# Mutations in an antibody Fv modelled against a Lactobacillus HTH lysR-type domain-containing protein

Target (residues unprefixed): MNDPDIMLNYLETLLKESNFTRAAEHLYISQPYLTQLIKRVEKKLGTTIINRDKVPFTLTESGQIYYQYLEC

Starting Fv (heavy chain H: and light chain L:, each numbered sequentially): VH: QVQLQESGPGLVAPSQSLSITCTVSGFSLTEYDVNWVRQPPGKGLEWLGMIDDDGNTYYNSALKSRLSISKDNSKSQVFLKMNSLHTDDTARYYCARLDVNGLDYWGQGTTLTVSS VL: DIVLTQSPASLSASVGETVTITCRASGNVRNAVAWYQQKQGKSPQLLVYYADDLKDGVPSRFSGSGSGTQYSLKINSLQPDDFGSYYCQHGYSDSFTFGGGTKLEIK

Predicted starting complex, target first:
Amino acid sequence: MNDPDIMLNYLETLLKESNFTRAAEHLYISQPYLTQLIKRVEKKLGTTIINRDKVPFTLTESGQIYYQYLEC
Amino acid sequence: QVQLQESGPGLVAPSQSLSITCTVSGFSLTEYDVNWVRQPPGKGLEWLGMIDDDGNTYYNSALKSRLSISKDNSKSQVFLKMNSLHTDDTARYYCARLDVNGLDYWGQGTTLTVSS
Amino acid sequence: DIVLTQSPASLSASVGETVTITCRASGNVRNAVAWYQQKQGKSPQLLVYYADDLKDGVPSRFSGSGSGTQYSLKINSLQPDDFGSYYCQHGYSDSFTFGGGTKLEIK
């Protein structure tokens, strides 16, 4: 089980940096780990949570719902 | 259907180079990472490296100086090169798809024998 | 580099028994652990990813658990088809190394 506070920090850092490599460096984790962790969340939800097509990265509608869930 | 298939030379002399091709179908190389894994006869699995969906490569640190992984997204092919072969490189070589921290589909593997 | 130490290296058990295989990492791998089954002469097959997520189609008598540096694969009610080799793998660092393997044999 992922700690919601840790997941919030990862997601916020990823959105702020809008770059997986730079976010992972800031979080002191590997870039492959961060990428696979986001993919795990997306697989469990059955939908994407981050729009990566353009910079800056933004949350999808499902991503916004997930983010609010983590805050509770 | 997701499939991966390795194709390689079978037999190579020591000090030569290895080239193995992984041909994939049923998924896009722009969406999934592909890993290379080998298994010497009667021994365990050894991770060699991977190429991610963006084309970044990661290598087993013990083998990094001899390995090169590349891909051609349009041909659905991933390539493994290994230089300066030794008899200890004799193994079955697999490619496998990474999905969510797990190698969910594997090729059948291709055997490489390094012998004089 | 994170080293995975798998135990036991081999194990004999009877059909119907419950067995547990362990994987100790030399550093925290934050649940980025997968488990594979390999039957003789076949390619490995994924059983569990991210420590405790069962791959679709894998029987529920398989389960993964653990956190930090200690991870386990449990097989309840062992079946004849379960004999073979089992491997753990981590995907936390820039390297996705495997454990040394556990050979599960019929008693």

All structures and effects on binding are computed predictions, not measurements.

## Trial 1

If H:N101G and L:R30N are applied to the starting design, predicted binding goes up. In CDR-H3, H:Gly101 keeps the backbone hydrogen bond to Gln36, which needs no side chain. In CDR-L1, L:Asn30 gives up arginine's hydrogen bond to Tyr10 but retains the backbone bond and packing with Tyr33. The contacts do not explain the gain. This variant becomes the parent.

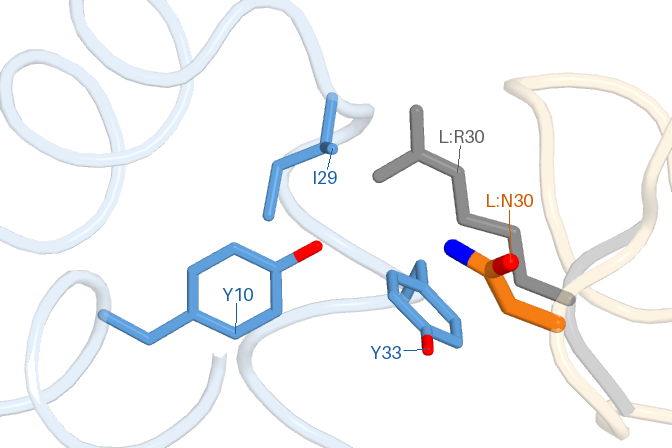
L:R30N near target Tyr10, Ile29 and Tyr33, with the old side chain gray, the new one orange and target residues blue. Throughout, dashed lines are the polar contacts of just the one model drawn; the text counts only contacts that most of the models share.

## Trial 2

The H:Y58G, H:V100E variant is expected to bind far less tightly than the parent. It cannot be placed reliably on the target. In the parent, H:Tyr58 of CDR-H2 hydrogen-bonds to Gln31 and rests against Pro32, while H:Val100 of CDR-H3 lies against Lys39, Arg40 and Lys43. Losing the ring or crowding a charge into valine's place could each be responsible. Both mutations are discarded.

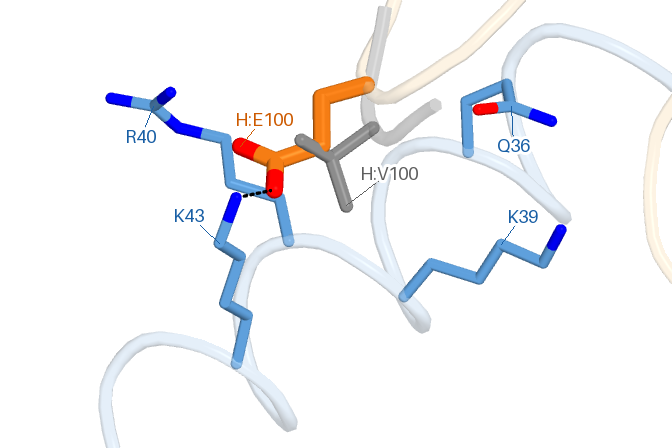
H:V100E with target Gln36, Lys39, Arg40 and Lys43.

## Trial 3

Introducing H:Y58Q and L:S93G sharply lowers predicted binding. No dependable complex emerges. Glutamine can hydrogen-bond but offers Pro32 no flat ring, and glycine may loosen CDR-L3 where the L:Ser93 backbone bonds to Ser30. The parent is retained.

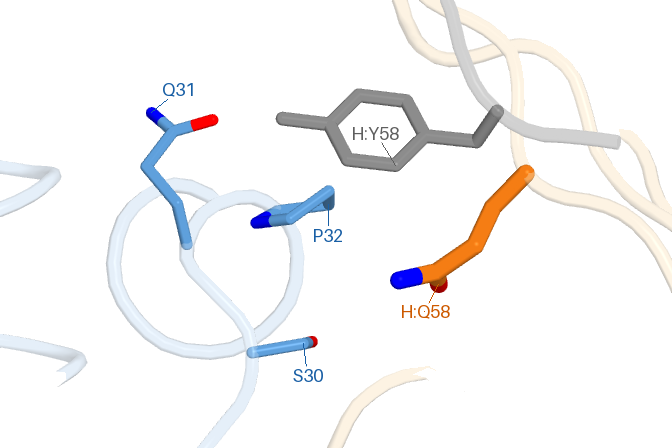
H:Y58Q with target Ser30, Gln31 and Pro32.

## Trial 4

If L:N30R and L:D53Y are applied, predicted binding falls steeply. The binding arrangement becomes uncertain. Arginine at L:30 was accommodated in the starting design, so suspicion falls on CDR-L2, where an uncharged tyrosine cannot replace the salt bridges from L:Asp53 to Arg40 and Lys44. Neither mutation is kept.

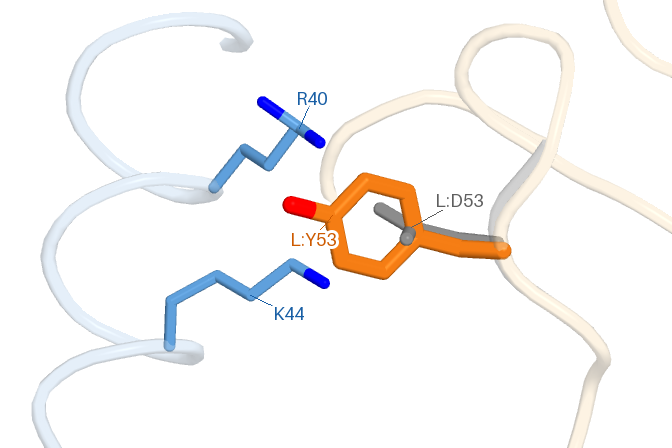
L:D53Y with target Arg40 and Lys44, the variant superimposed on the earlier design's pose.

## Trial 5

Taken alone, L:D53N is expected to bind far less tightly than the parent. Again, the Fv finds no reliable placement. Asparagine has nearly the shape of aspartate but no charge, suggesting that charge pairing with Arg40 and Lys44 is what this position supplies. L:Asp53 stays.

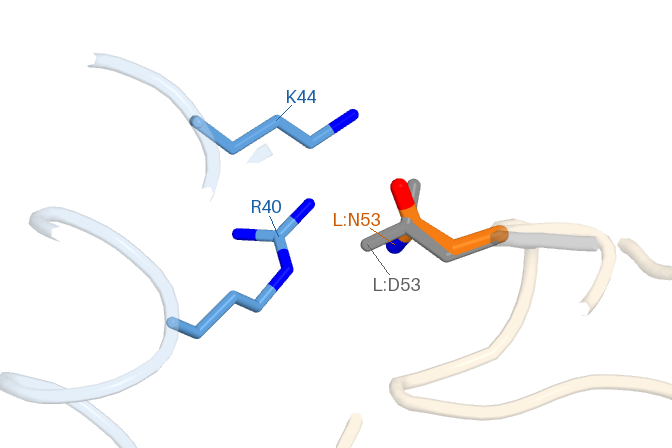
L:D53N with target Arg40 and Lys44, the variant superimposed on the earlier design's pose.

## Trial 6

Introducing H:V100G raises predicted binding. Glycine surrenders valine's contacts with Lys39, Arg40 and Lys43 but preserves the backbone hydrogen bond to Gln36. Meanwhile, H:Asp104 gains a salt bridge to Lys43, and the framework residue L:Tyr49 settles against Arg40 and Lys43. Removing the side chain apparently gives these neighbours access to the basic face of the helix. This variant becomes the parent.

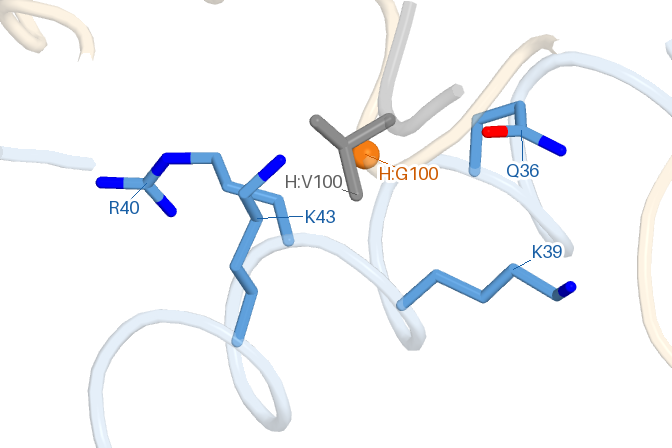
H:V100G with target Gln36, Lys39, Arg40 and Lys43.

## Trial 7

If H:G100L and L:Y50W are applied, predicted binding goes down. Leucine reaches Lys39 and Lys43, while tryptophan in CDR-L2 adds Tyr33 and Gln36 to tyrosine's contacts with Leu37 and Arg40. However, H:Asp99 and H:Asp104 lose their salt bridges to Lys43, and L:Tyr49 leaves Arg40. The added bulk seems to displace more valuable interactions, and the pair is dropped.

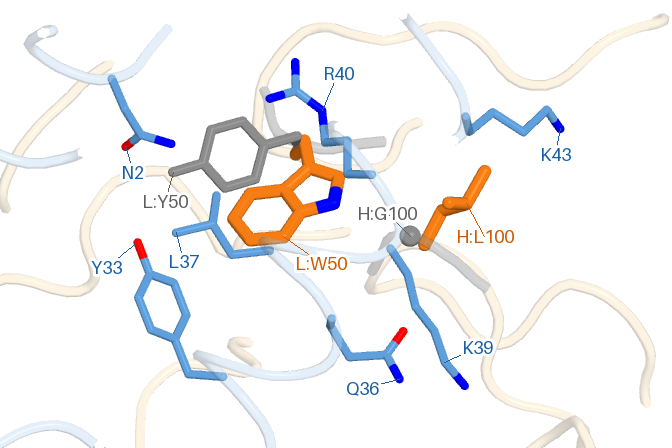
L:Y50W and H:G100L with target Asn2, Tyr33, Gln36, Leu37, Lys39, Arg40 and Lys43.

## Trial 8

On its own, H:G101K is expected to bind much more weakly than the parent. The modelled complex is unreliable. Both asparagine and glycine here allow a backbone bond to Gln36, whereas lysine probably brings too much length, or an unwelcome positive charge, close to Arg40. H:Gly101 stays.

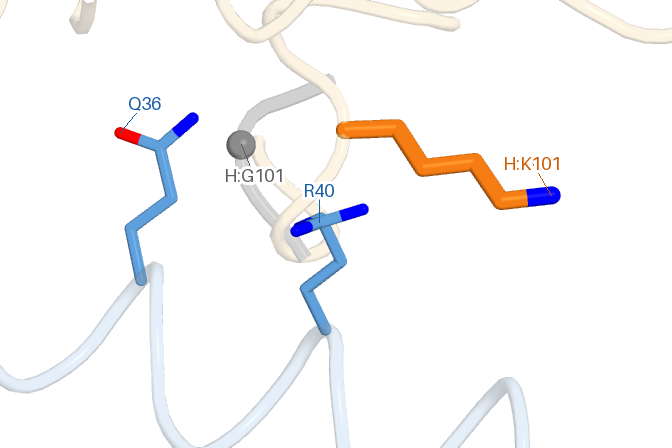
H:G101K with target Gln36 and Arg40.

## Trial 9

Introducing H:Y58N and L:N30L greatly lowers predicted binding. L:Leu30 makes a backbone bond and packs with Tyr33, which L:Asn30 now only grazes, and H:Asp53 gains a salt bridge to Lys39. However, H:Asn58 loses the Gln31 bond and scarcely reaches Pro32. H:Met50 also leaves Pro32, and L:Ser93 loses its bond to Ser30. Weakened contact around the proline plausibly outweighs the gains. The parent is unchanged.

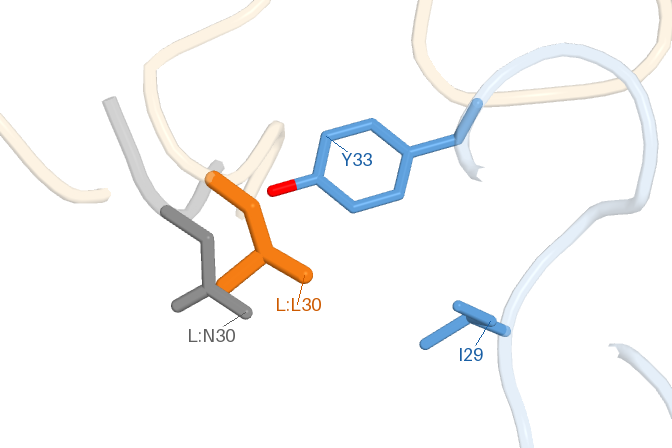
L:N30L with target Ile29 and Tyr33.

## Trial 10

If H:D53N and L:N30Q are applied, predicted binding stays about flat. H:Asp53 in CDR-H2 only brushes Arg52 in the parent, and asparagine makes no lasting contact. L:Gln30 gains a backbone bond and packing with Tyr33. Either both changes matter little or they offset each other. Neither is carried forward.

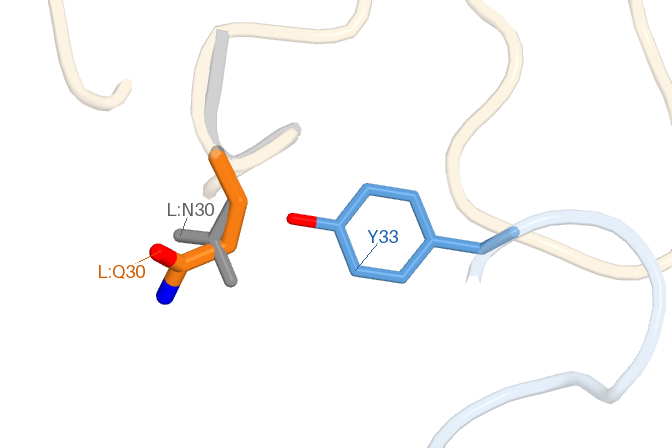
L:N30Q with target Tyr33.

## Trial 11

The H:Y58N, H:D99P variant is expected to bind less tightly than the parent. H:Asn58 contacts Pro32 but not Gln31, and H:Met50 again leaves the proline. In CDR-H3, H:Pro99 cannot form aspartate's salt bridge to Lys43; the H:Asp104 bridge and the contact of L:Tyr49 with Arg40 also disappear. New bridges from H:Asp33 and H:Asp53 to Lys39 apparently do not compensate. The parent stands.

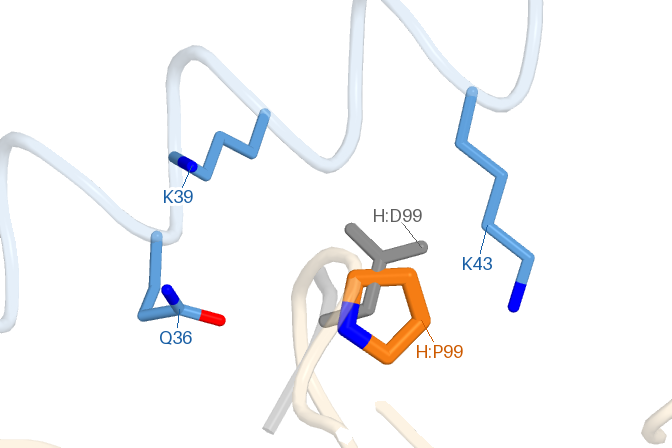
H:D99P with target Gln36, Lys39 and Lys43.

## Trial 12

Introducing H:G100D and L:Y92I sharply lowers predicted binding. No trustworthy arrangement is found. Aspartate refills the space vacated at H:100, and isoleucine removes the CDR-L3 ring that lies against Tyr33 while its backbone bonds to Ser30. Either could be the cause, and both are discarded.

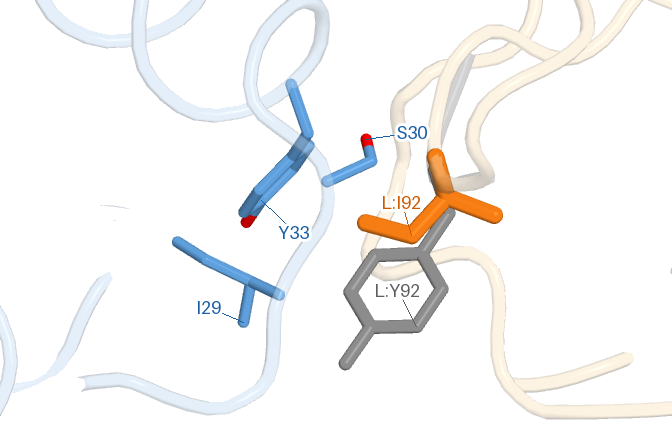
L:Y92I with target Ile29, Ser30 and Tyr33.

## Trial 13

If L:G91L and L:Y92R are applied, predicted binding drops steeply. The Fv has no well-defined position on the target. L:Gly91 only skims Tyr33 and may leave no room for leucine, while arginine replaces the neighbouring aromatic contact with a flexible, charged chain. The parent is retained.

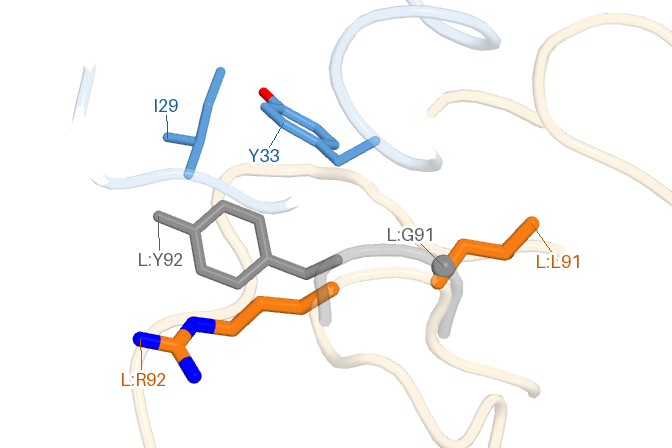
L:Y92R and L:G91L with target Ile29 and Tyr33, the variant superimposed on the earlier design's pose.

## Trial 14

The H:Y58F, L:S93T variant is expected to bind more tightly than the parent. Phenylalanine loses the Gln31 hydrogen bond but keeps a ring against Pro32, suggesting that the ring matters more than the hydroxyl. Threonine preserves the backbone bond to Ser30. The contacts do not show which mutation helps. This variant becomes the parent.

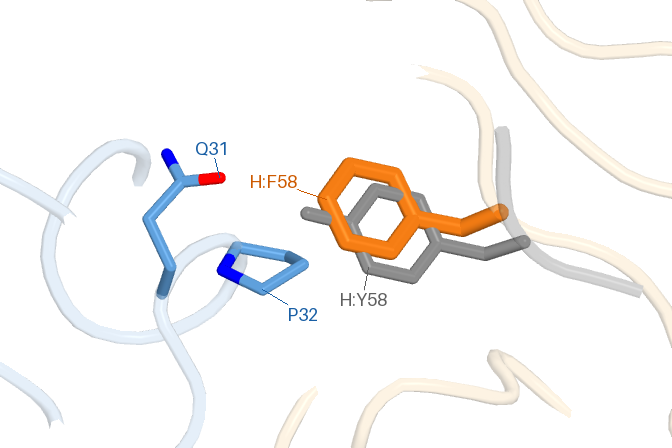
H:Y58F with target Gln31 and Pro32.

## Trial 15

Introducing H:F58Y and L:D94N greatly lowers predicted binding. The restored tyrosine leaves Pro32 and merely grazes Thr21. In CDR-L3, L:Asn94 rests against Ser30, where aspartate lightly touched Ser30, Gln31 and Pro32, and L:Tyr50 loses a hydrogen bond to Asn2. Because H:Tyr58 served in earlier parents, a shift involving L:D94N is plausible, though that mutation is not tested alone. Neither is kept.

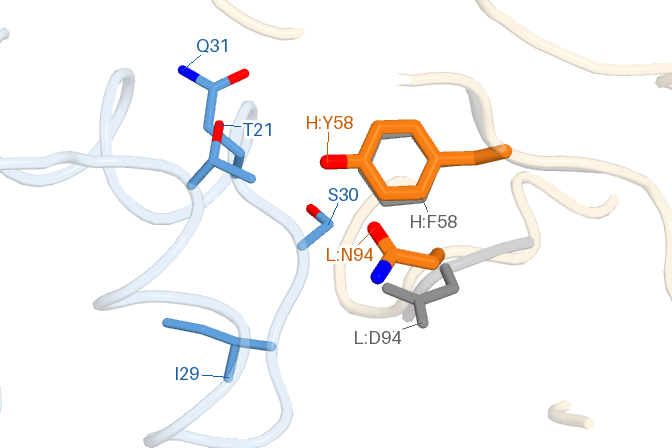
L:D94N and H:F58Y with target Thr21, Ile29, Ser30 and Gln31, the old binder superimposed on the new pose.

## Trial 16

If H:E31Y and H:Y32G are applied, predicted binding goes up. In CDR-H1, H:Tyr31 trades glutamate's backbone bond to Lys39 for packing along that lysine and a hydrogen bond to Glu42. H:Gly32, like the tyrosine it replaces, hardly contacts Lys39. H:Asp33 and H:Asp53 gain salt bridges to Lys39, which probably help outweigh the approach of H:Arg97 to the like-charged Lys43 and looser packing between L:Asp53 and Lys44. Both mutations are kept.

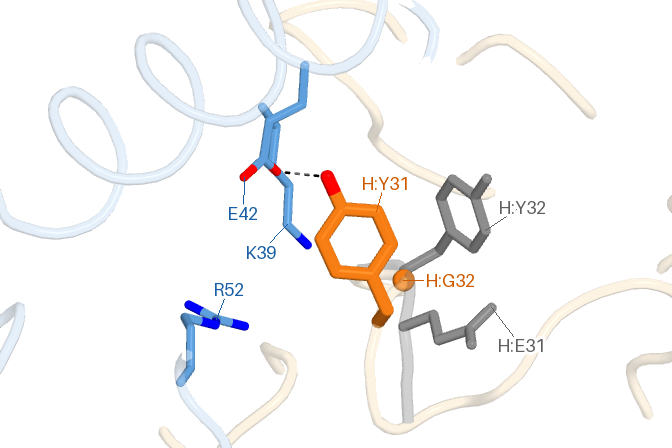
H:E31Y and H:Y32G with target Lys39, Glu42 and Arg52.

## Final design and what the predictions favor

The best design is that of trial 16, carrying H:E31Y, H:Y32G, H:Y58F, H:V100G, H:N101G, L:R30N and L:S93T. It is predicted to bind far better than the starting Fv, with a confidently modelled interface.

Final sequence: VH: QVQLQESGPGLVAPSQSLSITCTVSGFSLTYGDVNWVRQPPGKGLEWLGMIDDDGNTFYNSALKSRLSISKDNSKSQVFLKMNSLHTDDTARYYCARLDGGGLDYWGQGTTLTVSS VL: DIVLTQSPASLSASVGETVTITCRASGNVNNAVAWYQQKQGKSPQLLVYYADDLKDGVPSRFSGSGSGTQYSLKINSLQPDDFGSYYCQHGYTDSFTFGGGTKLEIK

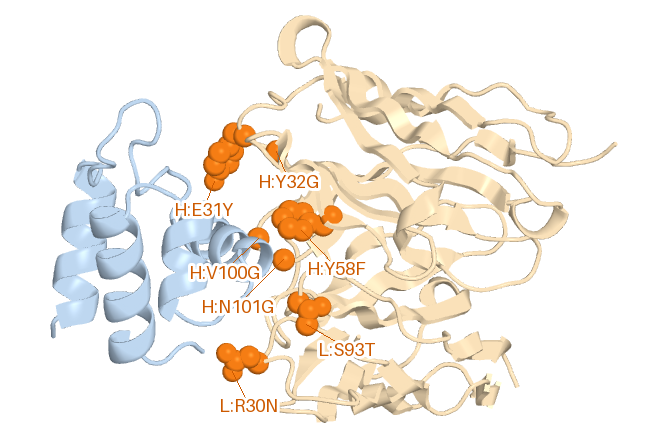
The final complex, with the target pale blue, the binder pale orange and side chains that differ from the start as orange spheres.

The predictions favor acidic side chains facing the target's basic residues: L:Asp53 for Arg40 and Lys44, H:Asp99 and H:Asp104 for Lys43, and H:Asp33 and H:Asp53 for Lys39. The evidence is strongest for L:Asp53, where neutralization alone is very costly.

They also favor glycine at H:100 and H:101, where the backbone bonds to Gln36, and aromatic rings around this centre. H:Phe58 covers Pro32 alongside H:Met50 and L:Phe96, L:Tyr92 meets Tyr33, L:Tyr49 and L:Tyr50 lie against Arg40, and H:Tyr31 reaches Lys39 and Glu42.

The changes to avoid are removing the charge at L:53 and placing lysine at H:101. On weaker evidence from paired mutations, the predictions also disfavor losing the ring at H:58 or L:92, replacing H:Asp99 or L:Asp94, and refilling H:100, even with an acidic side chain.